# Substitutions in a nanobody against a phage head-tail connector protein

The starting design was a 124-residue nanobody (VHH) set against the helices and neighbouring loops of a phage head-tail connector protein from Bacillales.

Target sequence: MNLQELKIRLKINDSSQDEKLEVDLEDAISYVQEYCHNDFKEGFPSTVKRAIALIVKSMNENSNVSSQSLGDMSKSFFEGATMKEAHCYLKSYRKARFL

Starting design: EVQLVESGGGVVQPGGSLRLSCAASGFTLDNAFQYWYRQAAGIERELIASIAIIGETDYVDSVKGRFTISRDNSENTMYLQMNSLRAEDTGLYYCTAKEFIYPGGRYPLSPEYWGQGTLVTVSS

Co-folded model of the target and the binder:
């Protein structure tokens, strides 16, 4: 999954945030790989790509939320509707025994 | 400084039980993926149990139904309850974690943190 594909999924039409989006994409991919226990070396399934885009969207949503403690910020991020939807797409891809 | 300290290992007879603890400092467990590995002599380390940030647990087939991973976020401690122990469960048990810090601060997943291990010996 690349920046152009992310921008299409998020309906972003300009390049003003490309550096930020590239970093957010890298971080979202790392999260998905860890959560699923899978590097997806053969490529990301379409369902997983949808989850990656939702995680990037959630990162942007929570960057605008003021929280006064680190624990509160982390809990708000993972308990949000966007992250819950992302996890719904990822749940069937979790494979603990494939290390 | 980040630390993971395992405890609760020991010598136990087949069919016995042990509870391992993994106390974390320098980060909070509710922001991390957490794992238990074990290593028998002459064998590669084996992932045996995991708990995701959102609390989902997974186990390899060889321990499923016998081992239970849990955590207590108020004590910042993860646990592995091991029941119906077998000789093949003998080994060094390591707890690990990868921290995911909320990206408003621009923190990728940390490198994997490792404890020093606690020895479990199942012998008759």
């Amino acid at each position: 999954m690349n920046l152009q594909e992310l921008k299409i999924r998020l309906k972003i039409n300009d390049s003003s945030q490309d550096e930020k989006l590239e970093v957010d994409l890298e971080d979202a991919i790392s999260y998905v790989q860890e959560y699923c226990h899978n590097d997806f070396k053969e490529g990301f399934p379409s369902t997983v790509k949808r989850a990656i885009a939702l995680i990037v969207k959630s990162m942007n949503e929570n960057s605008n939320v003021s929280s006064q403690s680190l624990g509160d910020m982390s809990k708000s991020f993972f308990e949000g509707a966007t992250m819950k939807e992302a996890h719904c797409y990822l749940k069937s891809y979790r494979k603990a025994r494939f290390l | 400084e980040v630390q993971l300290v395992e405890s609760g290992g020991g010598v136990v007879q087949p069919g016995g039980s042990l509870r391992l603890s993994c106390a974390a400092s320098g980060f909070t467990l509710d922001n991390a993926f957490q794992y238990w590995y074990r290593q028998a002599a002459g064998i590669e380390r084996e992932l045996i149990a995991s708990i995701a940030i959102i609390g989902e647990t997974d186990y390899v087939d060889s321990v499923k139904g016998r081992f239970t991973i849990s955590r207590d976020n108020s004590e910042n401690t993860m646990y592995l309850q091991m029941n119906s122990l077998r000789a093949e469960d003998t080994g060094l048990y390591y707890c690990t974690a990868k921290e995911f810090i909320y990206p408003g601060g621009r923190y990728p997943l940390s490198p994997e943190y490792w404890g020093q291990g606690t020895l479990v010996t199942v012998s008759s």

All structures and outcomes described here were computed, not measured. Residues are numbered sequentially along each chain, not by an antibody scheme.

In CDR1, binder F33 lay against target Y31, E34 and Y35, and the binder's own Y35 hydrogen-bonded to target E34. CDR2 covered target Y35, F78 and H87 and offered acidic side chains to target R94. In CDR3, binder F100 met target Y31, F77 and F78, while binder K98 and R106 formed salt bridges with target E34 and D27, respectively. Each mutant was made from, and compared with, the best design so far, called the incumbent.

## 1. I53L

Binder I53, in CDR2, rested against target F78. The model estimated that I53L diminished binding, so the starting design remained the incumbent. Leucine still touched F78, and the contacts did not explain the loss. Moving the side-chain branch away from the backbone may have suited the loop less well.

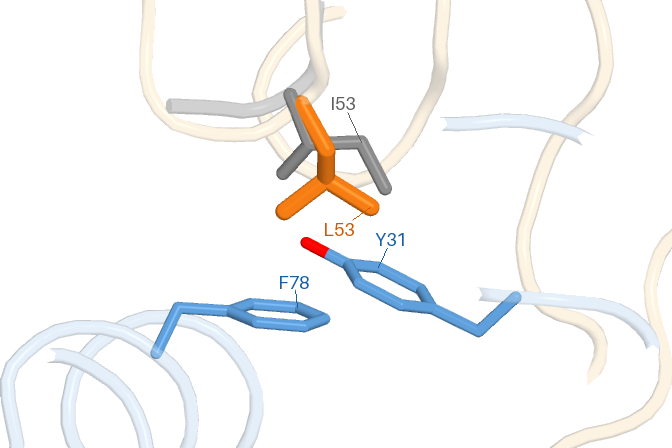
I53L beside target Y31 and F78, with the old side chain in gray, the new one in orange and target residues in blue. Dashes in these pictures mark polar contacts in a single prediction; the description keeps to bonds found in a majority of the models.

## 2. I53L+Y102F

This mutant paired I53L with Y102F in CDR3, where tyrosine had touched target M73 and hydrogen-bonded to the backbone of target N62. The predicted outcome was a loss of affinity, and the pair was dropped.

The pose shifted, placing F102 against target D27, Y31, M59, F77 and F78. Binder F100 traded target F78 for S30 and E34, and binder R106 and L109 lost target V23 and S30, respectively. Since I53L was unfavorable alone, the loss could not be assigned to Y102F.

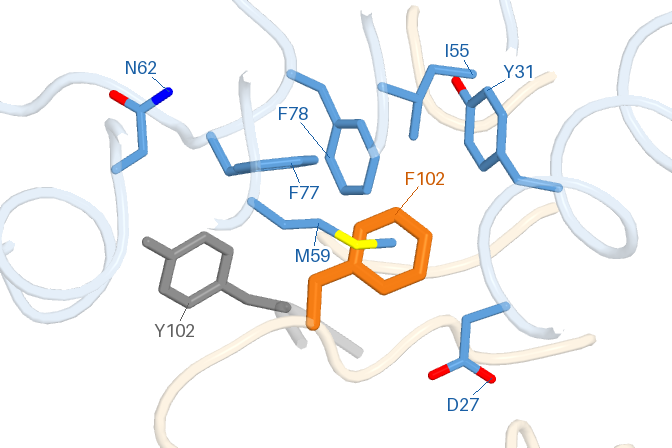
Y102F with target D27, Y31, M59, N62, F77 and F78.

## 3. Y102H

Histidine replaced the same tyrosine, the partner of target N62 and M73. Y102H was expected to leave affinity about the same and was not adopted. H102 made no lasting target contact, which suggested that the tyrosine's interactions had contributed little.

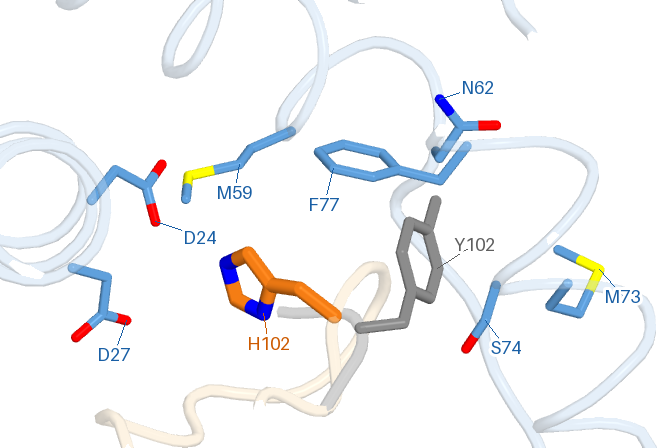
Y102H with target D27, M59, N62, M73 and S74.

## 4. F100M+P103W

Both substitutions fell in CDR3, where F100 had touched target Y31, F77 and F78, and P103 had no consistent partner. Checked in silico, F100M+P103W looked like an upgrade, and it became the incumbent.

M100 kept those aromatic neighbours and added target L70, which binder N31 and Y102 also reached. W103 found no stable contact. Flexible methionine may have fitted better, or removing proline may have relaxed the loop, but neither substitution was tested alone.

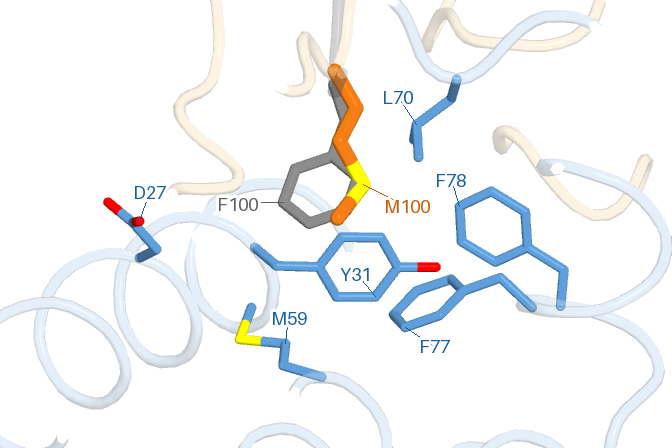
F100M with target Y31, L70, F77 and F78.

## 5. A52E

The small A52 of CDR2 sat against target Y35. With A52E, the predicted interaction suffered greatly, and alanine was kept. E52 touched target Y35 and R94, and binder S50 reached target F98, but no salt bridge from the new glutamate appeared. The likely cost was crowding a larger, charged group into a site suited to a methyl group.

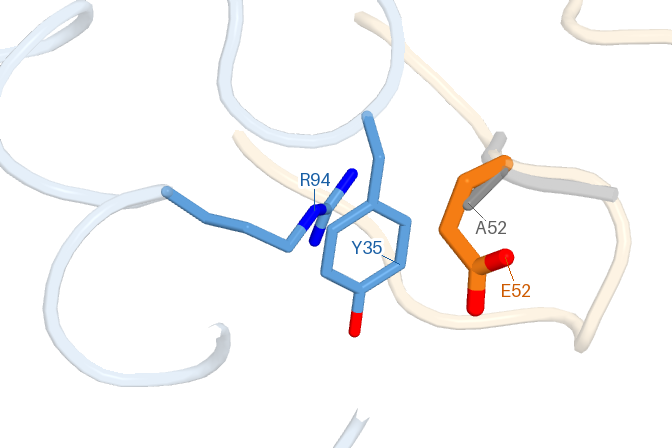
A52E with target Y35 and R94.

## 6. I54Y

Binder I54, in CDR2, contacted target Y35, F78 and H87. The model estimated that I54Y weakened binding, so the incumbent stood. Y54 lay instead against target E79, M83 and H87, while binder I53 lost target F78 and binder N31 lost target L70 and S74. Accommodating the ring with its polar hydroxyl may have cost more than the new contacts returned.

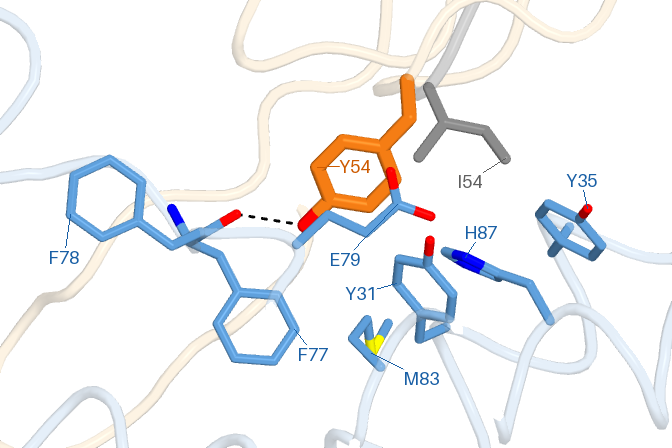
I54Y with target Y35, F78, E79, M83 and H87.

## 7. Y59H

Y59, in CDR2, only grazed target F98. The prediction for Y59H was essentially no change in affinity, and tyrosine stayed. H59 had no persistent contact, and binder N31 lost target L70, so both of the old contacts seemed peripheral.

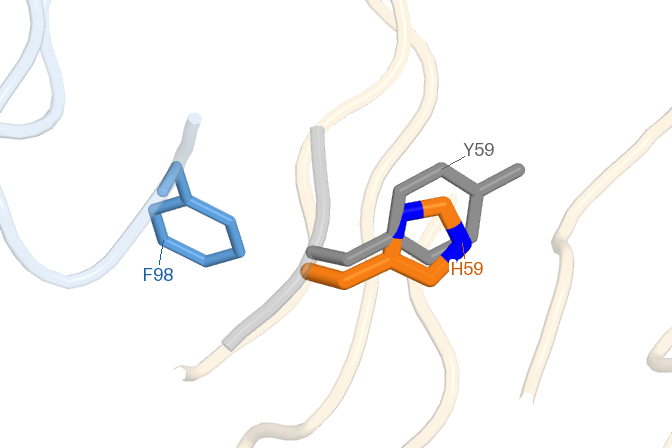
Y59H with target F98.

## 8. E56D+W103I

In CDR2, E56 hydrogen-bonded to target Y35 and formed a salt bridge with target R94; in CDR3, W103 had no regular partner. E56D+W103I was expected to leave affinity intact and was not carried forward.

The shorter D56 kept the hydrogen bond but lost R94, and I103 remained unengaged. Unless opposing effects cancelled, neither that salt bridge nor the tryptophan ring was essential.

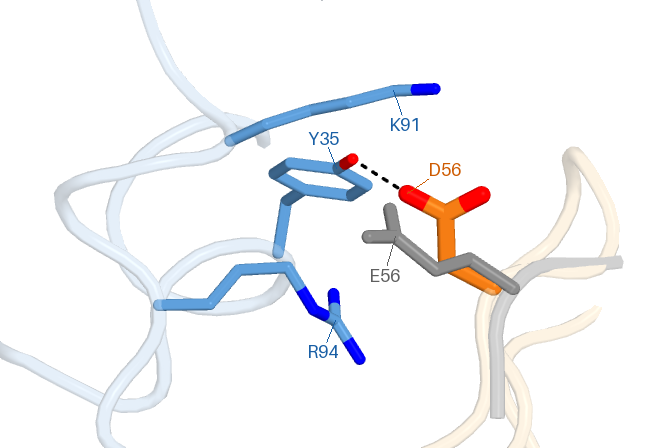
E56D with target Y35, K91 and R94.

## 9. L109A

L109, in CDR3, lay across S30 and E34 on a target helix. In silico, L109A looked like a severe downgrade and was rejected. Alanine no longer held contact with the target, and the pose shifted. Binder N31 lost target L70 and S74, and binder M100 lost target F77. Leucine probably braced the wider interface, showing how a nonpolar side chain can pack usefully even against polar residues.

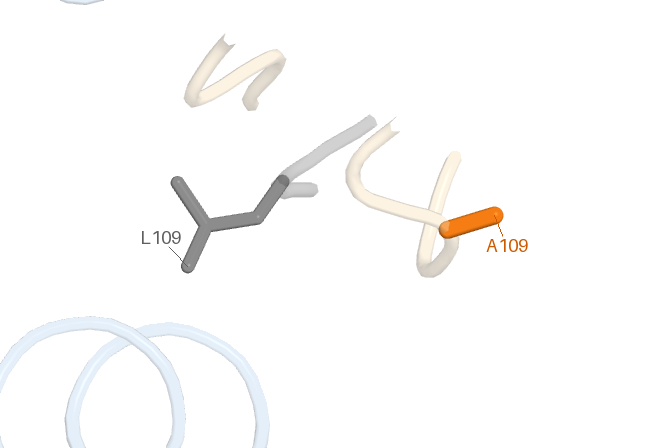
L109A, with the old binder superimposed on the new pose and no target residue near enough to draw.

## 10. Y102I

In the incumbent, binder Y102 leaned on target L70. The modelled interaction was largely unaffected by Y102I, and tyrosine was retained. I102 touched target M73 and S74, while losses elsewhere included a salt bridge from binder R106 to target E26. As with histidine, the position appeared tolerant.

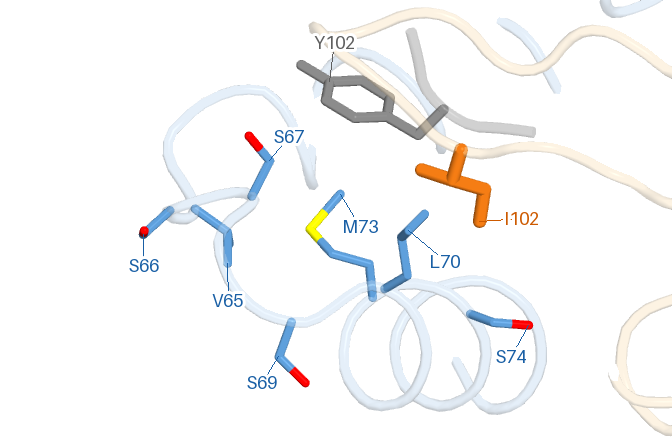
Y102I with target S69, L70, M73 and S74.

## 11. D58F

D58, in CDR2, formed a salt bridge with target R94 and touched target F98. The model estimated that D58F boosted binding, and this mutant became the incumbent.

F58 nestled against target H37, R94, K95 and A96. The binder's framework also engaged the target's C-terminal tail: binder Y37 hydrogen-bonded to R97 and touched L99, and binder R45 made a backbone-to-backbone hydrogen bond with L99. These gains apparently outweighed the losses, which included the salt bridges from binder D58 and K98. An aromatic ring can lie along the hydrocarbon stems of arginine and lysine, so a basic patch need not call for an acid.

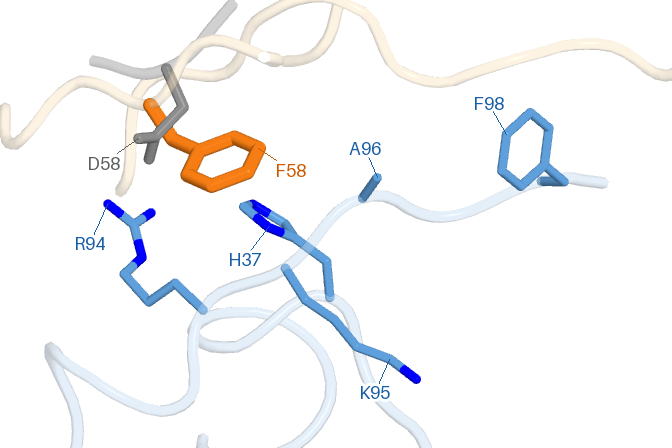
D58F with target H37, R94, K95, A96 and F98.

## 12. E56D

E56D was now made alone, at a glutamate that touched and hydrogen-bonded to target Y35. It was expected to leave affinity much as it was, and the incumbent was kept. D56 preserved both interactions, and binder I54 regained target Y35. Either acid seemed able to reach the tyrosine.

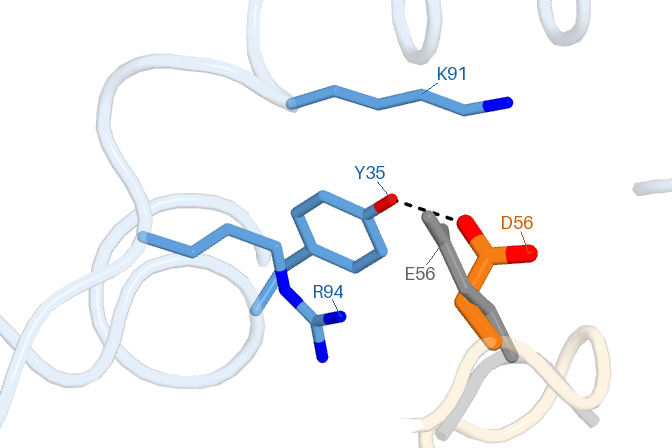
E56D with target Y35, K91 and R94.

## 13. E56F

Phenylalanine next replaced this hydrogen-bonding partner of target Y35. By computation, E56F looked like a downgrade and was set aside. F56 touched target Y35 and H87 but could not make the hydrogen bond. That loss was the likely cause, given the tolerance for aspartate, and a restored salt bridge from binder K98 to target E34 did not make up for it.

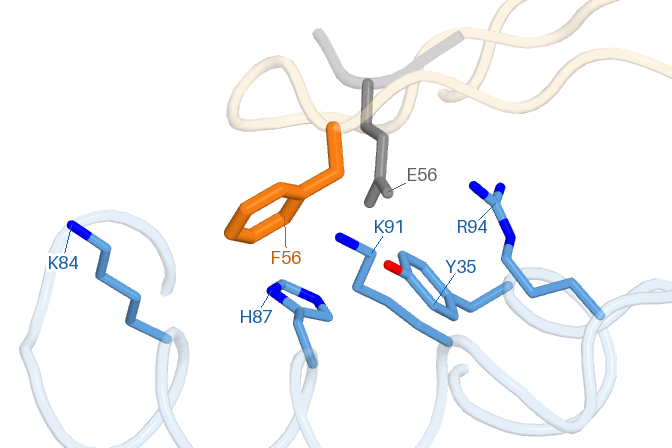
E56F with target Y35, H87, K91 and R94.

## 14. Y35K

The binder's Y35, in CDR1, hydrogen-bonded to target E34 and touched target H37. The predicted interaction was essentially unaffected by Y35K, which was not adopted.

Binder K35 and K98 both formed salt bridges with target E34. However, K35 sat near the positive target R97, binder E112 approached the negative E34, and binder Y37 lost its hydrogen bond to R97. The gains and penalties plausibly cancelled.

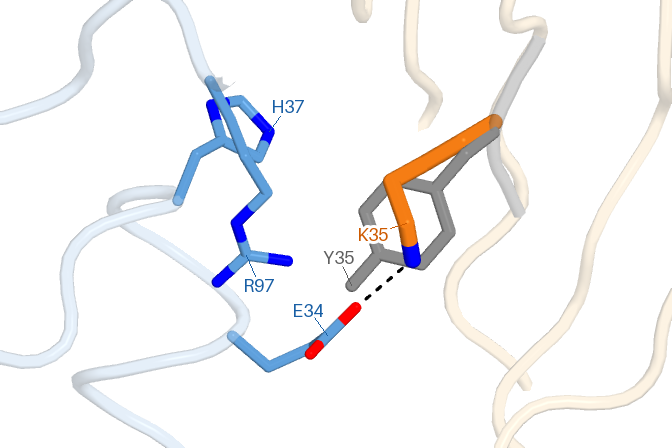
Binder Y35K with target E34, H37 and R97.

## 15. I53V

Valine shortened binder I53, which still rested on target F78. The model estimated that I53V did not appreciably change binding, and isoleucine stayed. V53 kept the contact, and binder K98 regained its salt bridge with target E34. Valine and isoleucine both branch at the beta carbon, unlike leucine, so shape may have mattered more than size.

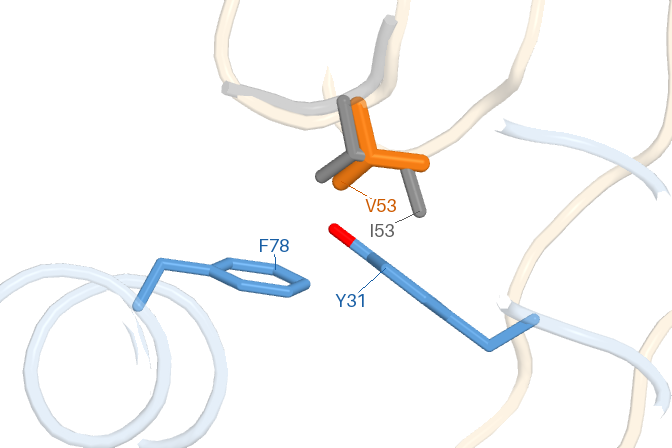
I53V with target Y31 and F78.

## 16. I54F

Binder I54 now touched target F78 and H87. The predicted outcome of I54F was a gain of affinity, making it the incumbent.

F54 spread across target F77, F78, E79, M83 and H87. Binder M100 regained target F77, although it and binder I53 lost F78, and binder Y102 lost target L70. The ring probably filled this largely nonpolar patch more completely. Tyrosine had missed F77 and F78, perhaps because of its hydroxyl, though it was tested before D58F was present.

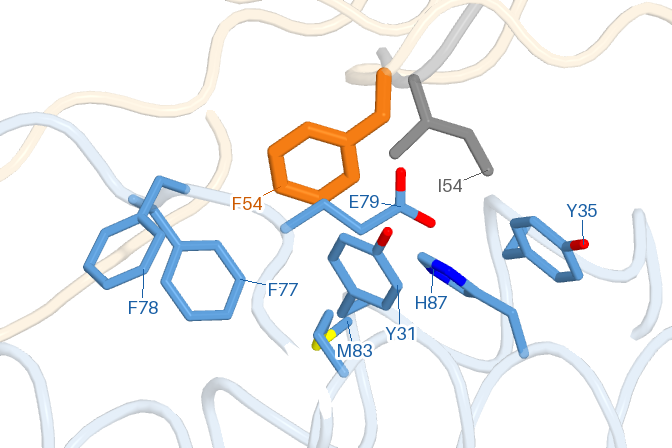
I54F with target F77, F78, E79, M83 and H87.

## 17. F54K+Y102E

This mutant placed charges at binder F54, on the patch just described, and Y102, which only brushed target M73 and K75. F54K+Y102E was expected to lower affinity and was discarded.

K54 retained only target F78, which binder M100 also regained, and E102 hydrogen-bonded to target S74. Losing the ring seemed the likelier cause, given the earlier tolerance at position 102, but the substitutions were not separated.

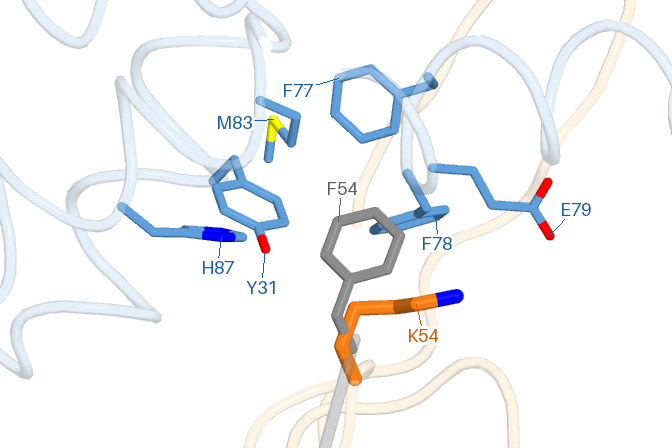
F54K with target F77, F78, E79, M83 and H87.

## 18. F54L

Leucine replaced the binder ring that spanned target F77, F78, E79, M83 and H87. Checked in silico, F54L looked like a downgrade, and phenylalanine stayed. L54 reached only F78, although binder I53 and Y102 recovered target F78 and L70, respectively. Hydrophobicity alone appeared insufficient without the ring's breadth.

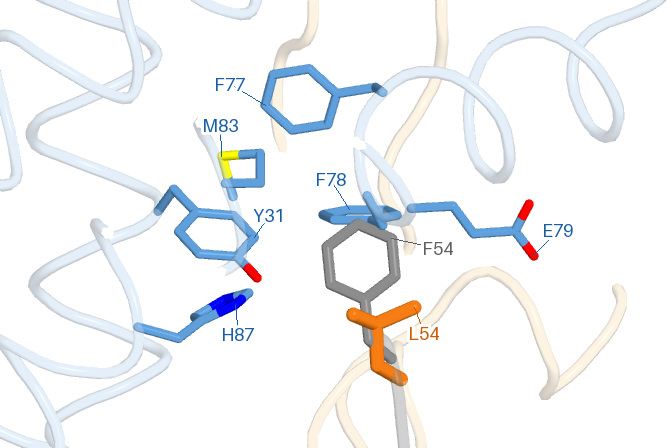
F54L with target F77, F78, E79, M83 and H87.

## The final design and what the target favored

The best design was mutant 16, carrying I54F+D58F+F100M+P103W. It was predicted to bind far better than the starting design, with a confidently modelled interface.

Final design: EVQLVESGGGVVQPGGSLRLSCAASGFTLDNAFQYWYRQAAGIERELIASIAIFGETFYVDSVKGRFTISRDNSENTMYLQMNSLRAEDTGLYYCTAKEMIYWGGRYPLSPEYWGQGTLVTVSS

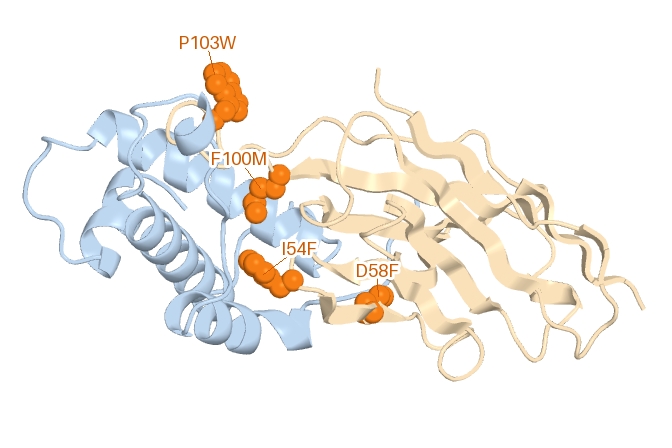
The final complex, with the target in pale blue, the binder in pale orange and side chains that differ from the start as orange spheres.

The predictions favored phenylalanine at binder position 54, against the target patch around F78, M83 and H87, and at position 58, against target H37, R94 and K95, with the nearby framework holding the target's tail. Along the target helix bearing S30, E34 and Y35, they favored leucine's bulk at binder position 109, a small residue at 52 and a hydrogen-bonding acid at 56. A beta-branched residue suited position 53. Methionine at 100, against target Y31 and F77, was supported only in combination with P103W, while binder positions 35, 59, 102 and 103 each tolerated some change.

The predictions argued against glutamate at binder position 52, leucine at 53, tyrosine, leucine and probably lysine at 54, phenylalanine at 56, and shortening L109. Overall, they favored well-fitted packing and the hydrogen bond to target Y35 over additional salt bridges.